Antibody Substitutions Against Ribosomal Protein bS20

How can an antibody grip a patch where acidic and basic side chains sit together, close to small nonpolar residues and exposed backbone? This is the problem posed by a site of helices and loops on small ribosomal subunit protein bS20. All structures and outcomes here are a prediction model's reading of the interface, and none is a laboratory measurement.

The target sequence is: MANHKSALKRIRSNETKRLRNRYQHKTTRNAIKKLRDADKKEAEGMLPSVISMVDKLAKKNIIHDNKAANLKSQLTKHVAAL

The starting antibody Fv is: VH: QVQLQESGPGLVKPSETLSLTCTVSGFSVSDYNLHWVRQAPGKGLEWLGVIKSDGRTYYNTPFTSRLTISVDTSKNQFSLKLSSVTAADTAVYYCARSLSTFFTHWGQGTLVTVSS VL: EIVLTQSPDFQSVTPKEKVTITCRASQSVSRTLHWYQQKPDQSPKLLIKHVFILVSGIPSRFSGSGSGTDFTLTINSLEAEDAATYYCQQHDSHRWTFGQGTKLEIK

Here is the predicted structure of the unmutated complex.
């Protein structure tokens, strides 16, 4: 049977990680919304940062690698056509 | 306050060139992507083309041989020329400004009738 | 080239009904699908951008949904003032496309 204090510490650590991942995912979605609303000059400036945020979600397994690749391709093409 | 206003002849004879001007205020024509959209009586909206803030133009496929969109930055205007018109070109013509991938501001529209 | 096909072309509706208008794209599109309202003798007005984002000042009875090729505009409780023609619009590779329109009339 696991140590009571050790089990409680693990539960609190898992909650902190879950909340951080949810926050990072929401922050990335909001950045994508802002990118989609922006005109060419602003969108070009934002694109590298948004691409990096999407890559970090995939690295942390918050989104699937295929979803991340498709999203990056869509956003790059979107900005190029502004 | 952002405003667009179409102007030009309301009647054009077949085979002639339809020429319209959009006068804008509240922004510079060189800073935005600017469009012409038309609507035949009782019909839907038809995108004609765009002049981009960098000066490049893109035209809807049926109009590539007849349509010219240009800008005059000194007058803060952009224009439409549609050559060799027929009765099928009778429509209300709108100028419009886009942001990103959607239209945000429209002129009031001007009816152009192509008739003998 | 992407073609947008709306359904229905025309609908006669009763106030307070739920109304659903569809827009089908010939190819998958991203979130660059938008909806406009045009009342008689007026310029079009943007209602919904990026599939489901309601524009400021538009009543909450309007909503959008969909993904890929199939998109829907919903009016949850129709008001008399909603009698208008509705258009979906997409952008791809510097080209802009409207659906053919859906006209709503009040019975």
């Amino acid at each position: 049977m696991a140590n009571h204090k050790s089990a409680l510490k693990r539960i609190r650590s898992n909650e902190t990680k879950r909340l951080r991942n949810r926050y990072q995912h929401k922050t990335t979605r909001n950045a994508i919304k802002k990118l989609r609303d922006a005109d060419k000059k602003e969108a070009e400036g934002m694109l590298p940062s948004v691409i990096s945020m999407v890559d970090k979600l995939a690295k942390k397994n918050i989104i699937h690698d295929n979803k991340a690749a498709n999203l990056k391709s869509q956003l790059t093409k979107h900005v190029a056509a502004l | 306050q952002v405003q667009l206003q179409e102007s030009g002849p309301g009647l054009v004879k077949p085979s002639e060139t339809l020429s319209l001007t959009c006068t804008v205020s509240g922004f510079s024509v060189s800073d935005y992507n600017l469009h012409w959209v038309r609507q035949a009586p009782g019909k839907g909206l038809e995108w004609l083309g765009v002049i981009k803030s960098d000066g490049r133009t893109y035209y809807n496929t049926p109009f590539t041989s007849r349509l010219t969109i240009s800008v005059d930055t000194s007058k803060n205007q952009f224009s439409l020329k549609l050559s060799s018109v027929t009765a099928a070109d009778t429509a209300v013509y709108y100028c419009a400004r886009s942001l990103s991938t959607f239209f945000t501001h429209w002129g009031q529209g001007t009816l152009v009738t192509v008739s003998s | 080239e992407i073609v947008l096909t709306q359904s229905p072309d025309f609908q006669s509706v009763t106030p307070k009904e739920k109304v659903t208008i569809t827009c089908r794209a010939s190819q998958s599109v991203s979130r660059t699908l938008h909806w406009y309202q045009q009342k008689p003798d007026q310029s079009p007005k943007l209602l919904i951008k990026h599939v489901f984002i309601l524009v400021s000042g538009i009543p909450s009875r309007f909503s959008g949904s969909g993904s890929g090729t199939d998109f829907t505009l919903t009016i949850n409780s129709l008001e008399a003032e909603d009698a208008a023609t509705y258009y979906c619009q997409q952008h791809d590779s510097h080209r802009w496309t409207f659906g053919q329109g859906t006209k709503l009339e009040i019975k």

Numbering runs sequentially along each chain. Antibody residues are marked heavy or light, and all others belong to the target. Each variant is compared with the working design, the best so far.

What does heavy K52→E do, given that this CDR-H2 lysine hydrogen-bonds to the backbone of target A81? The variant is inferior by the score, and no reliable pose emerges. A carboxylate cannot donate a hydrogen bond as lysine does, which may explain the loss.

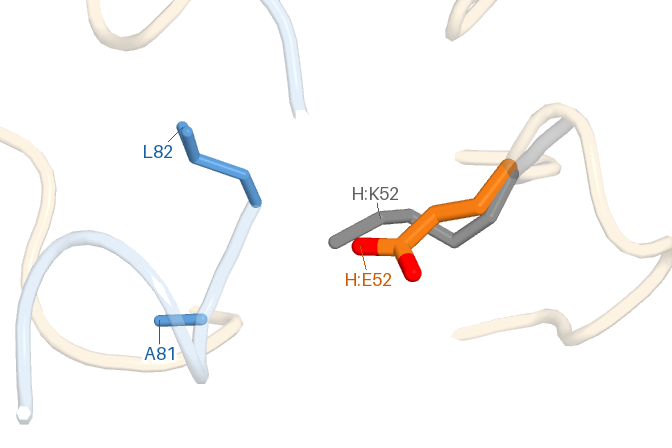
Heavy K52→E is laid onto the earlier pose near target A81 and L82, with the old side chain gray, the new one orange and target residues blue. Dashes in these pictures mark polar contacts in a single prediction; the discussion ignores those that don't recur across predictions.

Does heavy R56→T matter, at a CDR-H2 position with no lasting target contact? The outcome is essentially unchanged, so arginine stays. Threonine makes no lasting contact either, suggesting that the position lies outside the interface.

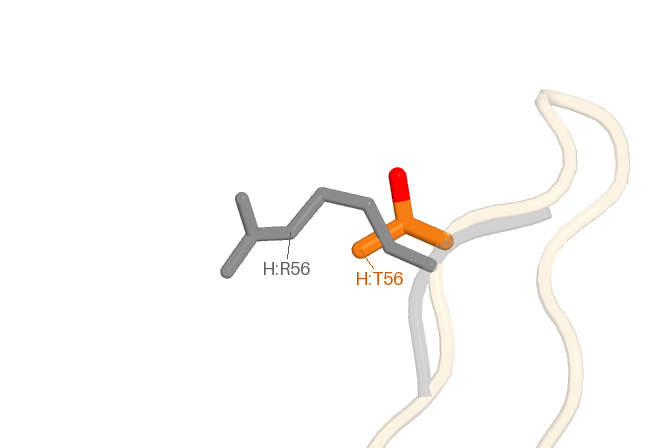
Heavy R56→T is shown with no target residue close enough to draw.

Can heavy K52→W replace the lysine's hydrogen bond to the A81 backbone? The substitution is computed to be unfavorable, and the antibody's placement becomes uncertain. Taken with the glutamate result, this suggests a need for a slender, positively charged donor.

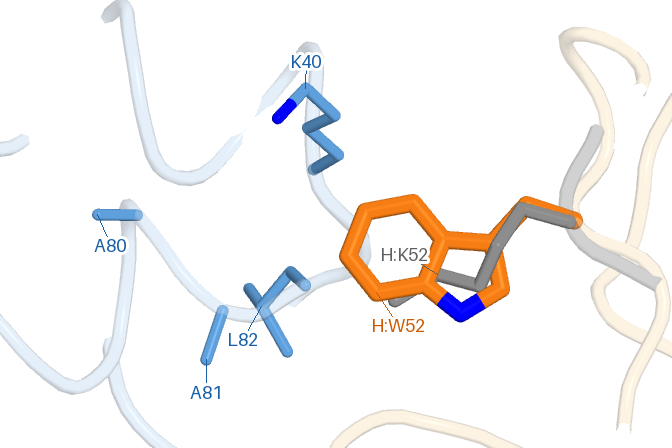
Heavy K52→W is laid onto the earlier pose near target K40, A80, A81 and L82.

What follows from light T32→Y in CDR-L1, where threonine only grazes target H78? This variant is superior by the score and becomes the working design. Tyrosine lies against R36, Q74 and H78 and hydrogen-bonds to the last two. Its ring probably spans a gap that threonine is too short to fill.

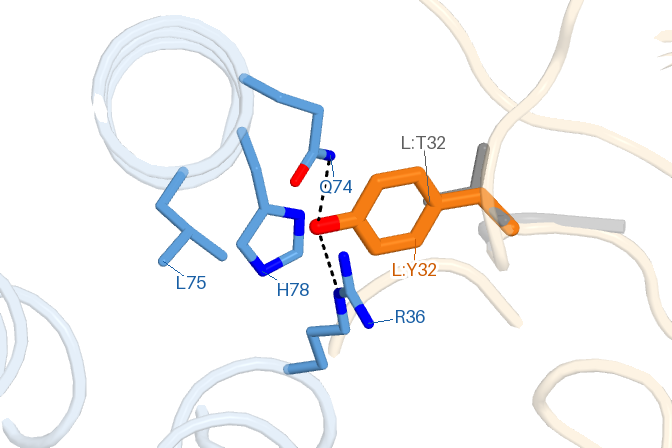
Light T32→Y is shown with target R36, Q74, L75 and H78.

How does light S93→Y fare in CDR-L3, where serine brushes target K77 and A81? It is computed to be strongly unfavorable and is dropped. There is no dependable pose to inspect, but the ring may be too large for the space.

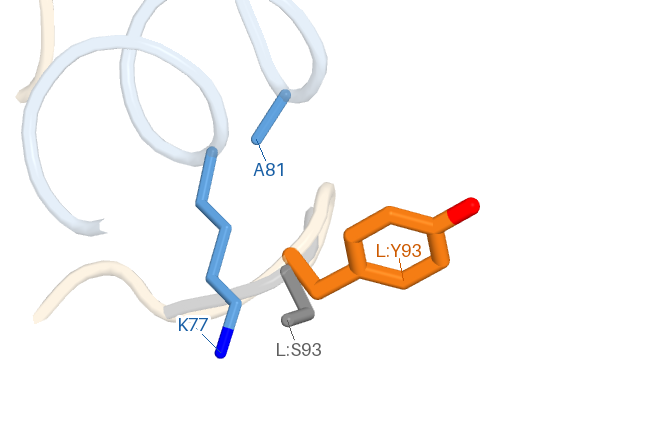
Light S93→Y appears beside target K77 and A81.

What about light H94→K, replacing a CDR-L3 histidine that rests on A81 and hydrogen-bonds to its backbone? The variant is far inferior by the score, with no trustworthy arrangement of the complex. Lysine can also donate hydrogen bonds, so histidine's compact, flat shape may be what matters.

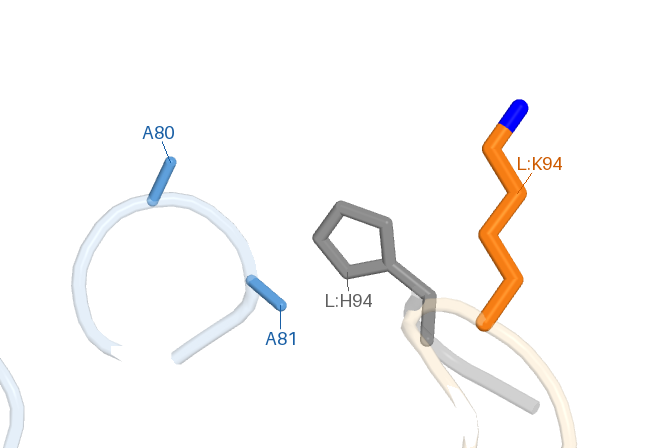
Light H94→K is shown with target A80 and A81.

What happens with light K49→Y, at a framework lysine that forms a salt bridge with target D37? The substitution is computed to be highly unfavorable, leaving the pose unresolved. Neutral tyrosine cannot supply the charge pairing, the likely cause of the loss.

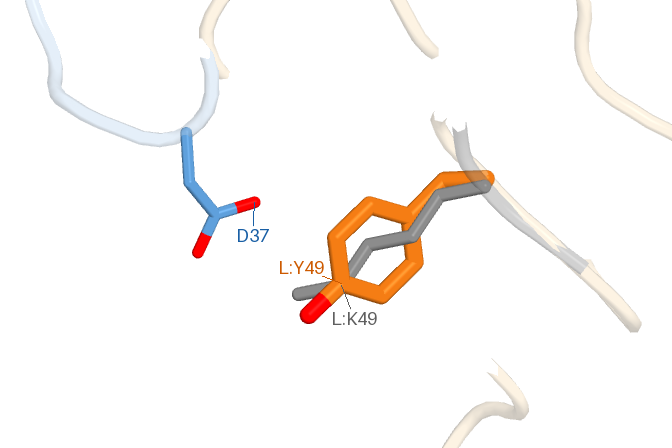
Light K49→Y is laid onto the earlier pose beside target D37.

How does heavy F102→Y affect CDR-H3, where phenylalanine only just reaches D37? It is computed to be favorable and joins light Y32 in the working design. Tyrosine presses against D37 and hydrogen-bonds to it, so the added hydroxyl probably accounts for the gain. Elsewhere, light S30 gains a hydrogen bond to Q74, while light Y32 loses its contacts with that residue.

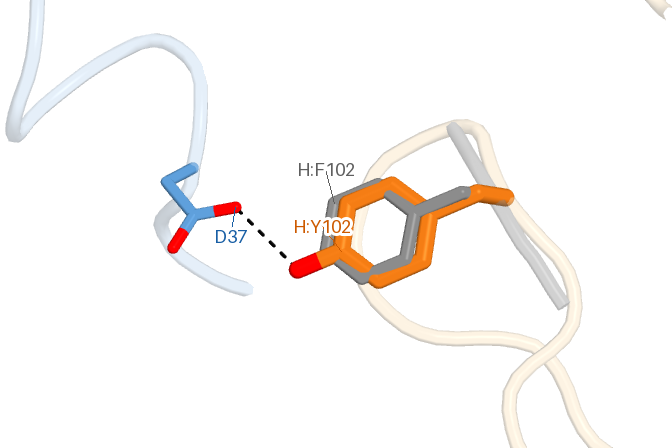
Heavy F102→Y is shown with target D37.

What comes of heavy L99→K, replacing a CDR-H3 leucine that lies against target D39? The variant is far superior by the score, and the lysine is carried forward. It contacts D37 instead and forms a salt bridge with it. A positive side chain plausibly suits this acidic stretch much better than a hydrocarbon does.

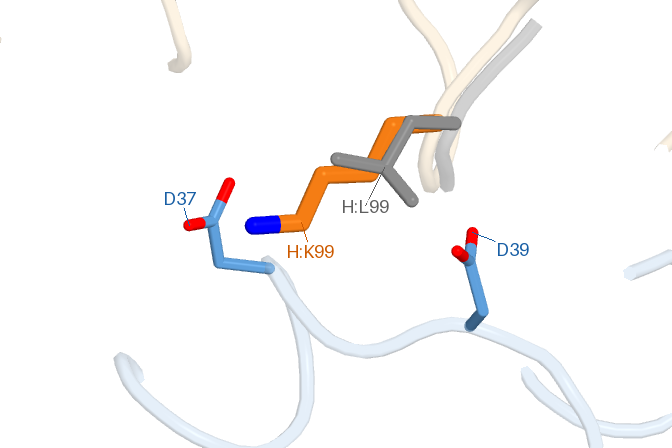
Heavy L99→K appears with target D37 and D39.

Does light I53→D make a difference in CDR-L2, where isoleucine has no consistent target partner? The result is about level, and isoleucine is retained. Aspartate forms a salt bridge with target K33, but light H50 loses its packing against R36 and its hydrogen bond to D37. The gain and losses may cancel.

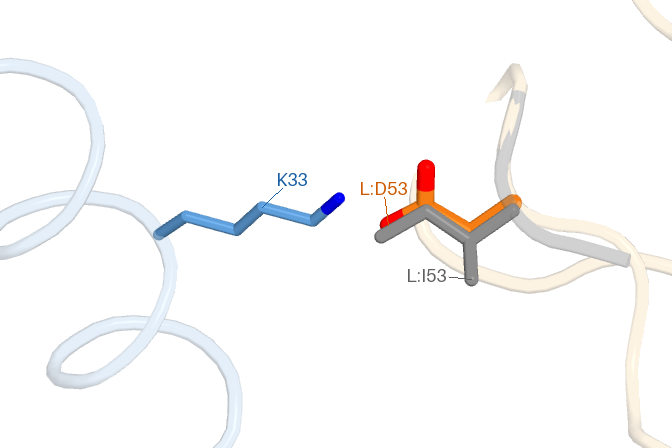
Light I53→D is shown beside target K33.

What does light S93→N do, with serine now just skimming A81? It is computed to be neutral and is not kept. Asparagine touches A81 just as lightly. The position seems to accept a modest polar side chain, though not the bulk of tyrosine.

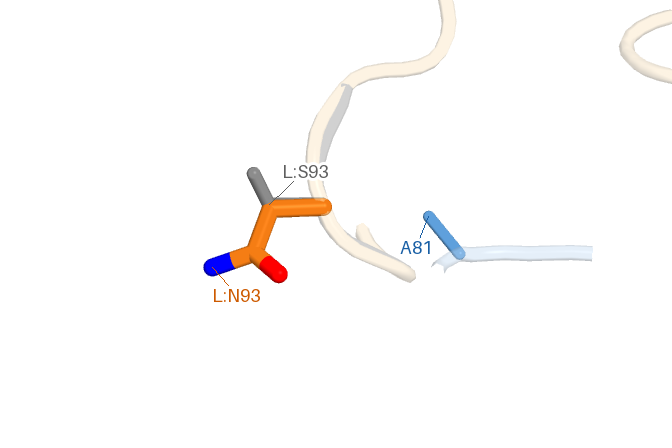
Light S93→N is shown with target A81.

How does light S30→N compare, at a CDR-L1 serine that sits against Q74? The score hardly moves, so serine remains. Asparagine sits against the same residue, and its amide apparently finds no extra partner.

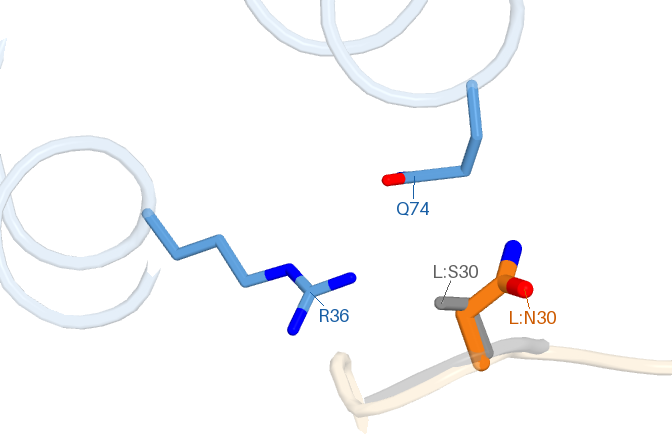
Light S30→N appears with target R36 and Q74.

What is the effect of heavy S100→R, where the CDR-H3 serine hydrogen-bonds to the R36 backbone, nestles against D37 and bonds through its own backbone to D39? The variant is markedly inferior by the score and yields no convincing pose. Arginine is probably too large for this close fit, even though its charge would complement the nearby aspartates.

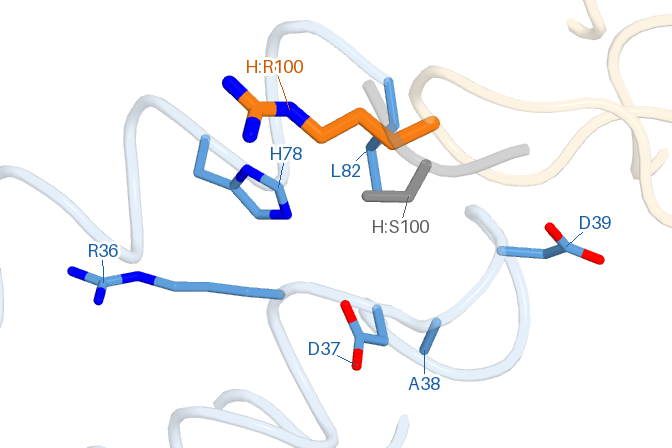
Heavy S100→R is shown among target R36, D37, A38, D39, H78 and L82.

And light S30→D, which puts a charge where serine meets Q74? The variant roughly ties with the working design and is set aside. Aspartate keeps the contact, as asparagine does, suggesting little preference among these small polar residues.

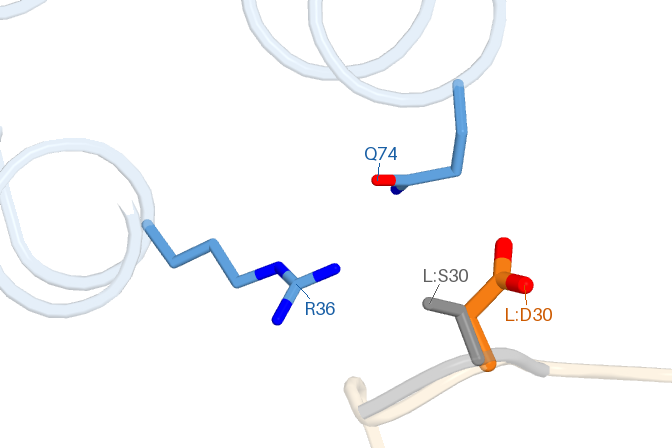
Light S30→D is shown with target R36 and Q74.

What does light R31→E bring, replacing a CDR-L1 arginine that lies against the like-charged target R36? The substitution is computed to be about neutral, and arginine stays. Glutamate does form a salt bridge with R36, so the contacts alone do not explain the lack of gain.

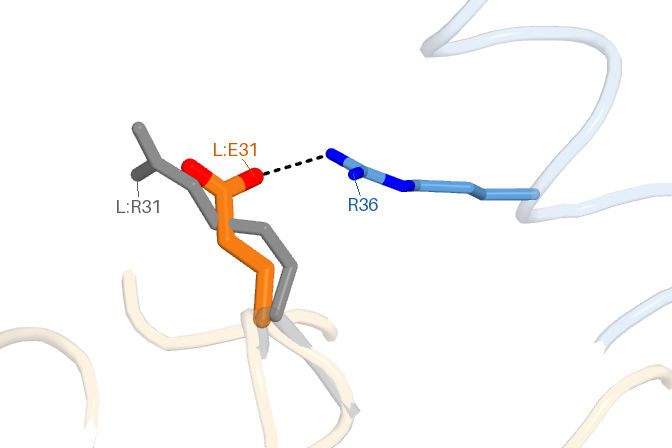
Light R31→E appears beside target R36.

How does light R31→Y fare, exchanging that same arginine beside R36 for an uncharged ring? Again there is little change, and the working design stands. Tyrosine also rests on R36. Positive, negative and aromatic residues fare alike here, perhaps because water screens the contact.

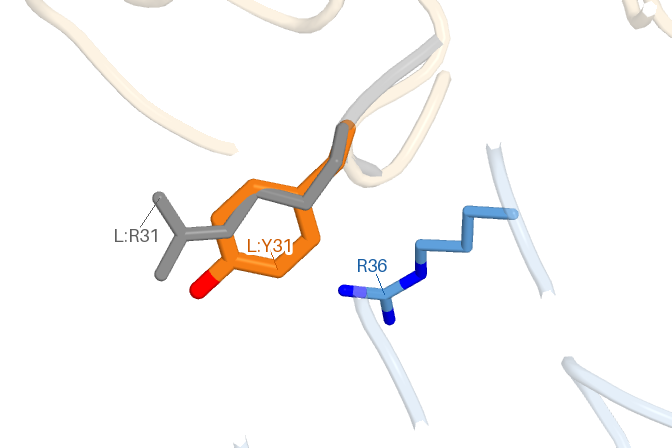
Light R31→Y is shown with target R36.

What happens with heavy Y102→N, where tyrosine both touches and hydrogen-bonds to D37? The variant is inferior by the score, so tyrosine is kept. Asparagine holds no stable target contact, and light H50 loses its packing against D37. Comparison with phenylalanine and tyrosine suggests that the position needs both reach and a polar tip.

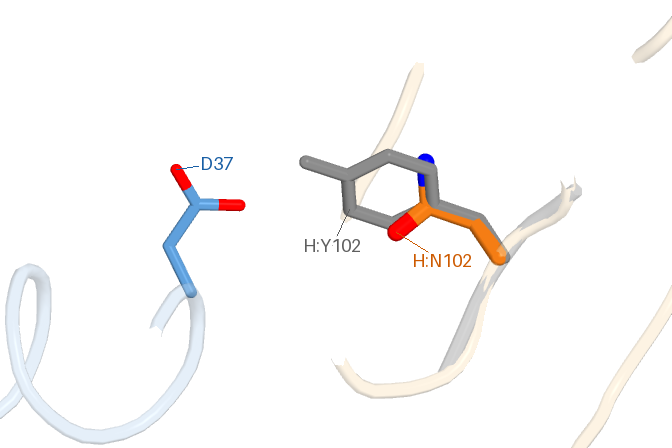
Heavy Y102→N is shown beside target D37.

The best design overall carries light T32→Y / heavy F102→Y / heavy L99→K. It is far superior to the start by the score, and its interface is predicted with confidence.

Its sequence is: VH: QVQLQESGPGLVKPSETLSLTCTVSGFSVSDYNLHWVRQAPGKGLEWLGVIKSDGRTYYNTPFTSRLTISVDTSKNQFSLKLSSVTAADTAVYYCARSKSTYFTHWGQGTLVTVSS VL: EIVLTQSPDFQSVTPKEKVTITCRASQSVSRYLHWYQQKPDQSPKLLIKHVFILVSGIPSRFSGSGSGTDFTLTINSLEAEDAATYYCQQHDSHRWTFGQGTKLEIK

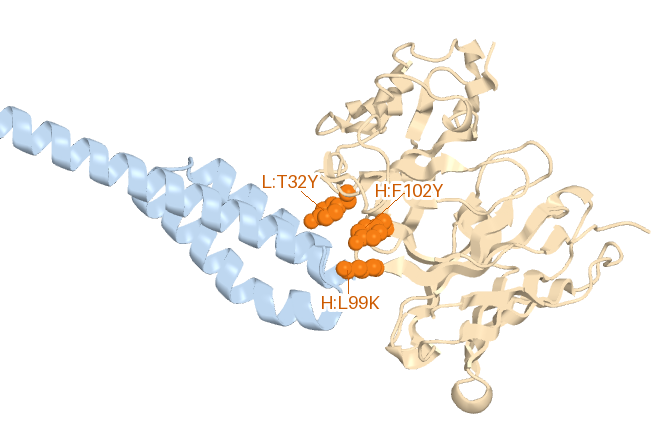
The whole final complex shows the target in pale blue and the antibody in pale orange, with side chains that differ from the start as orange spheres.

The predictions favor a binder that surrounds target D37 with positive charges and hydrogen-bond donors: lysines at heavy 99 and light 49, tyrosine at heavy 102 and histidine at light 50. They also favor a small serine at heavy 100, close to the backbone from R36 to D39, and a tyrosine at light 32 that reaches both R36 and H78. At the end of the target chain, heavy K52 hydrogen-bonds to the backbone of A81 and L82, light H94 bonds to that of A81, and light H91 adds packing.

The changes to avoid, by these predictions, are bulky residues at heavy 100 or light 93, a short side chain at heavy 102, and loss of heavy K52, light K49 or light H94. Light 30, 31 and 53 and heavy 56 tolerate the substitutions tried, but new salt bridges to target K33 or R36 bring no clear gain in predicted binding.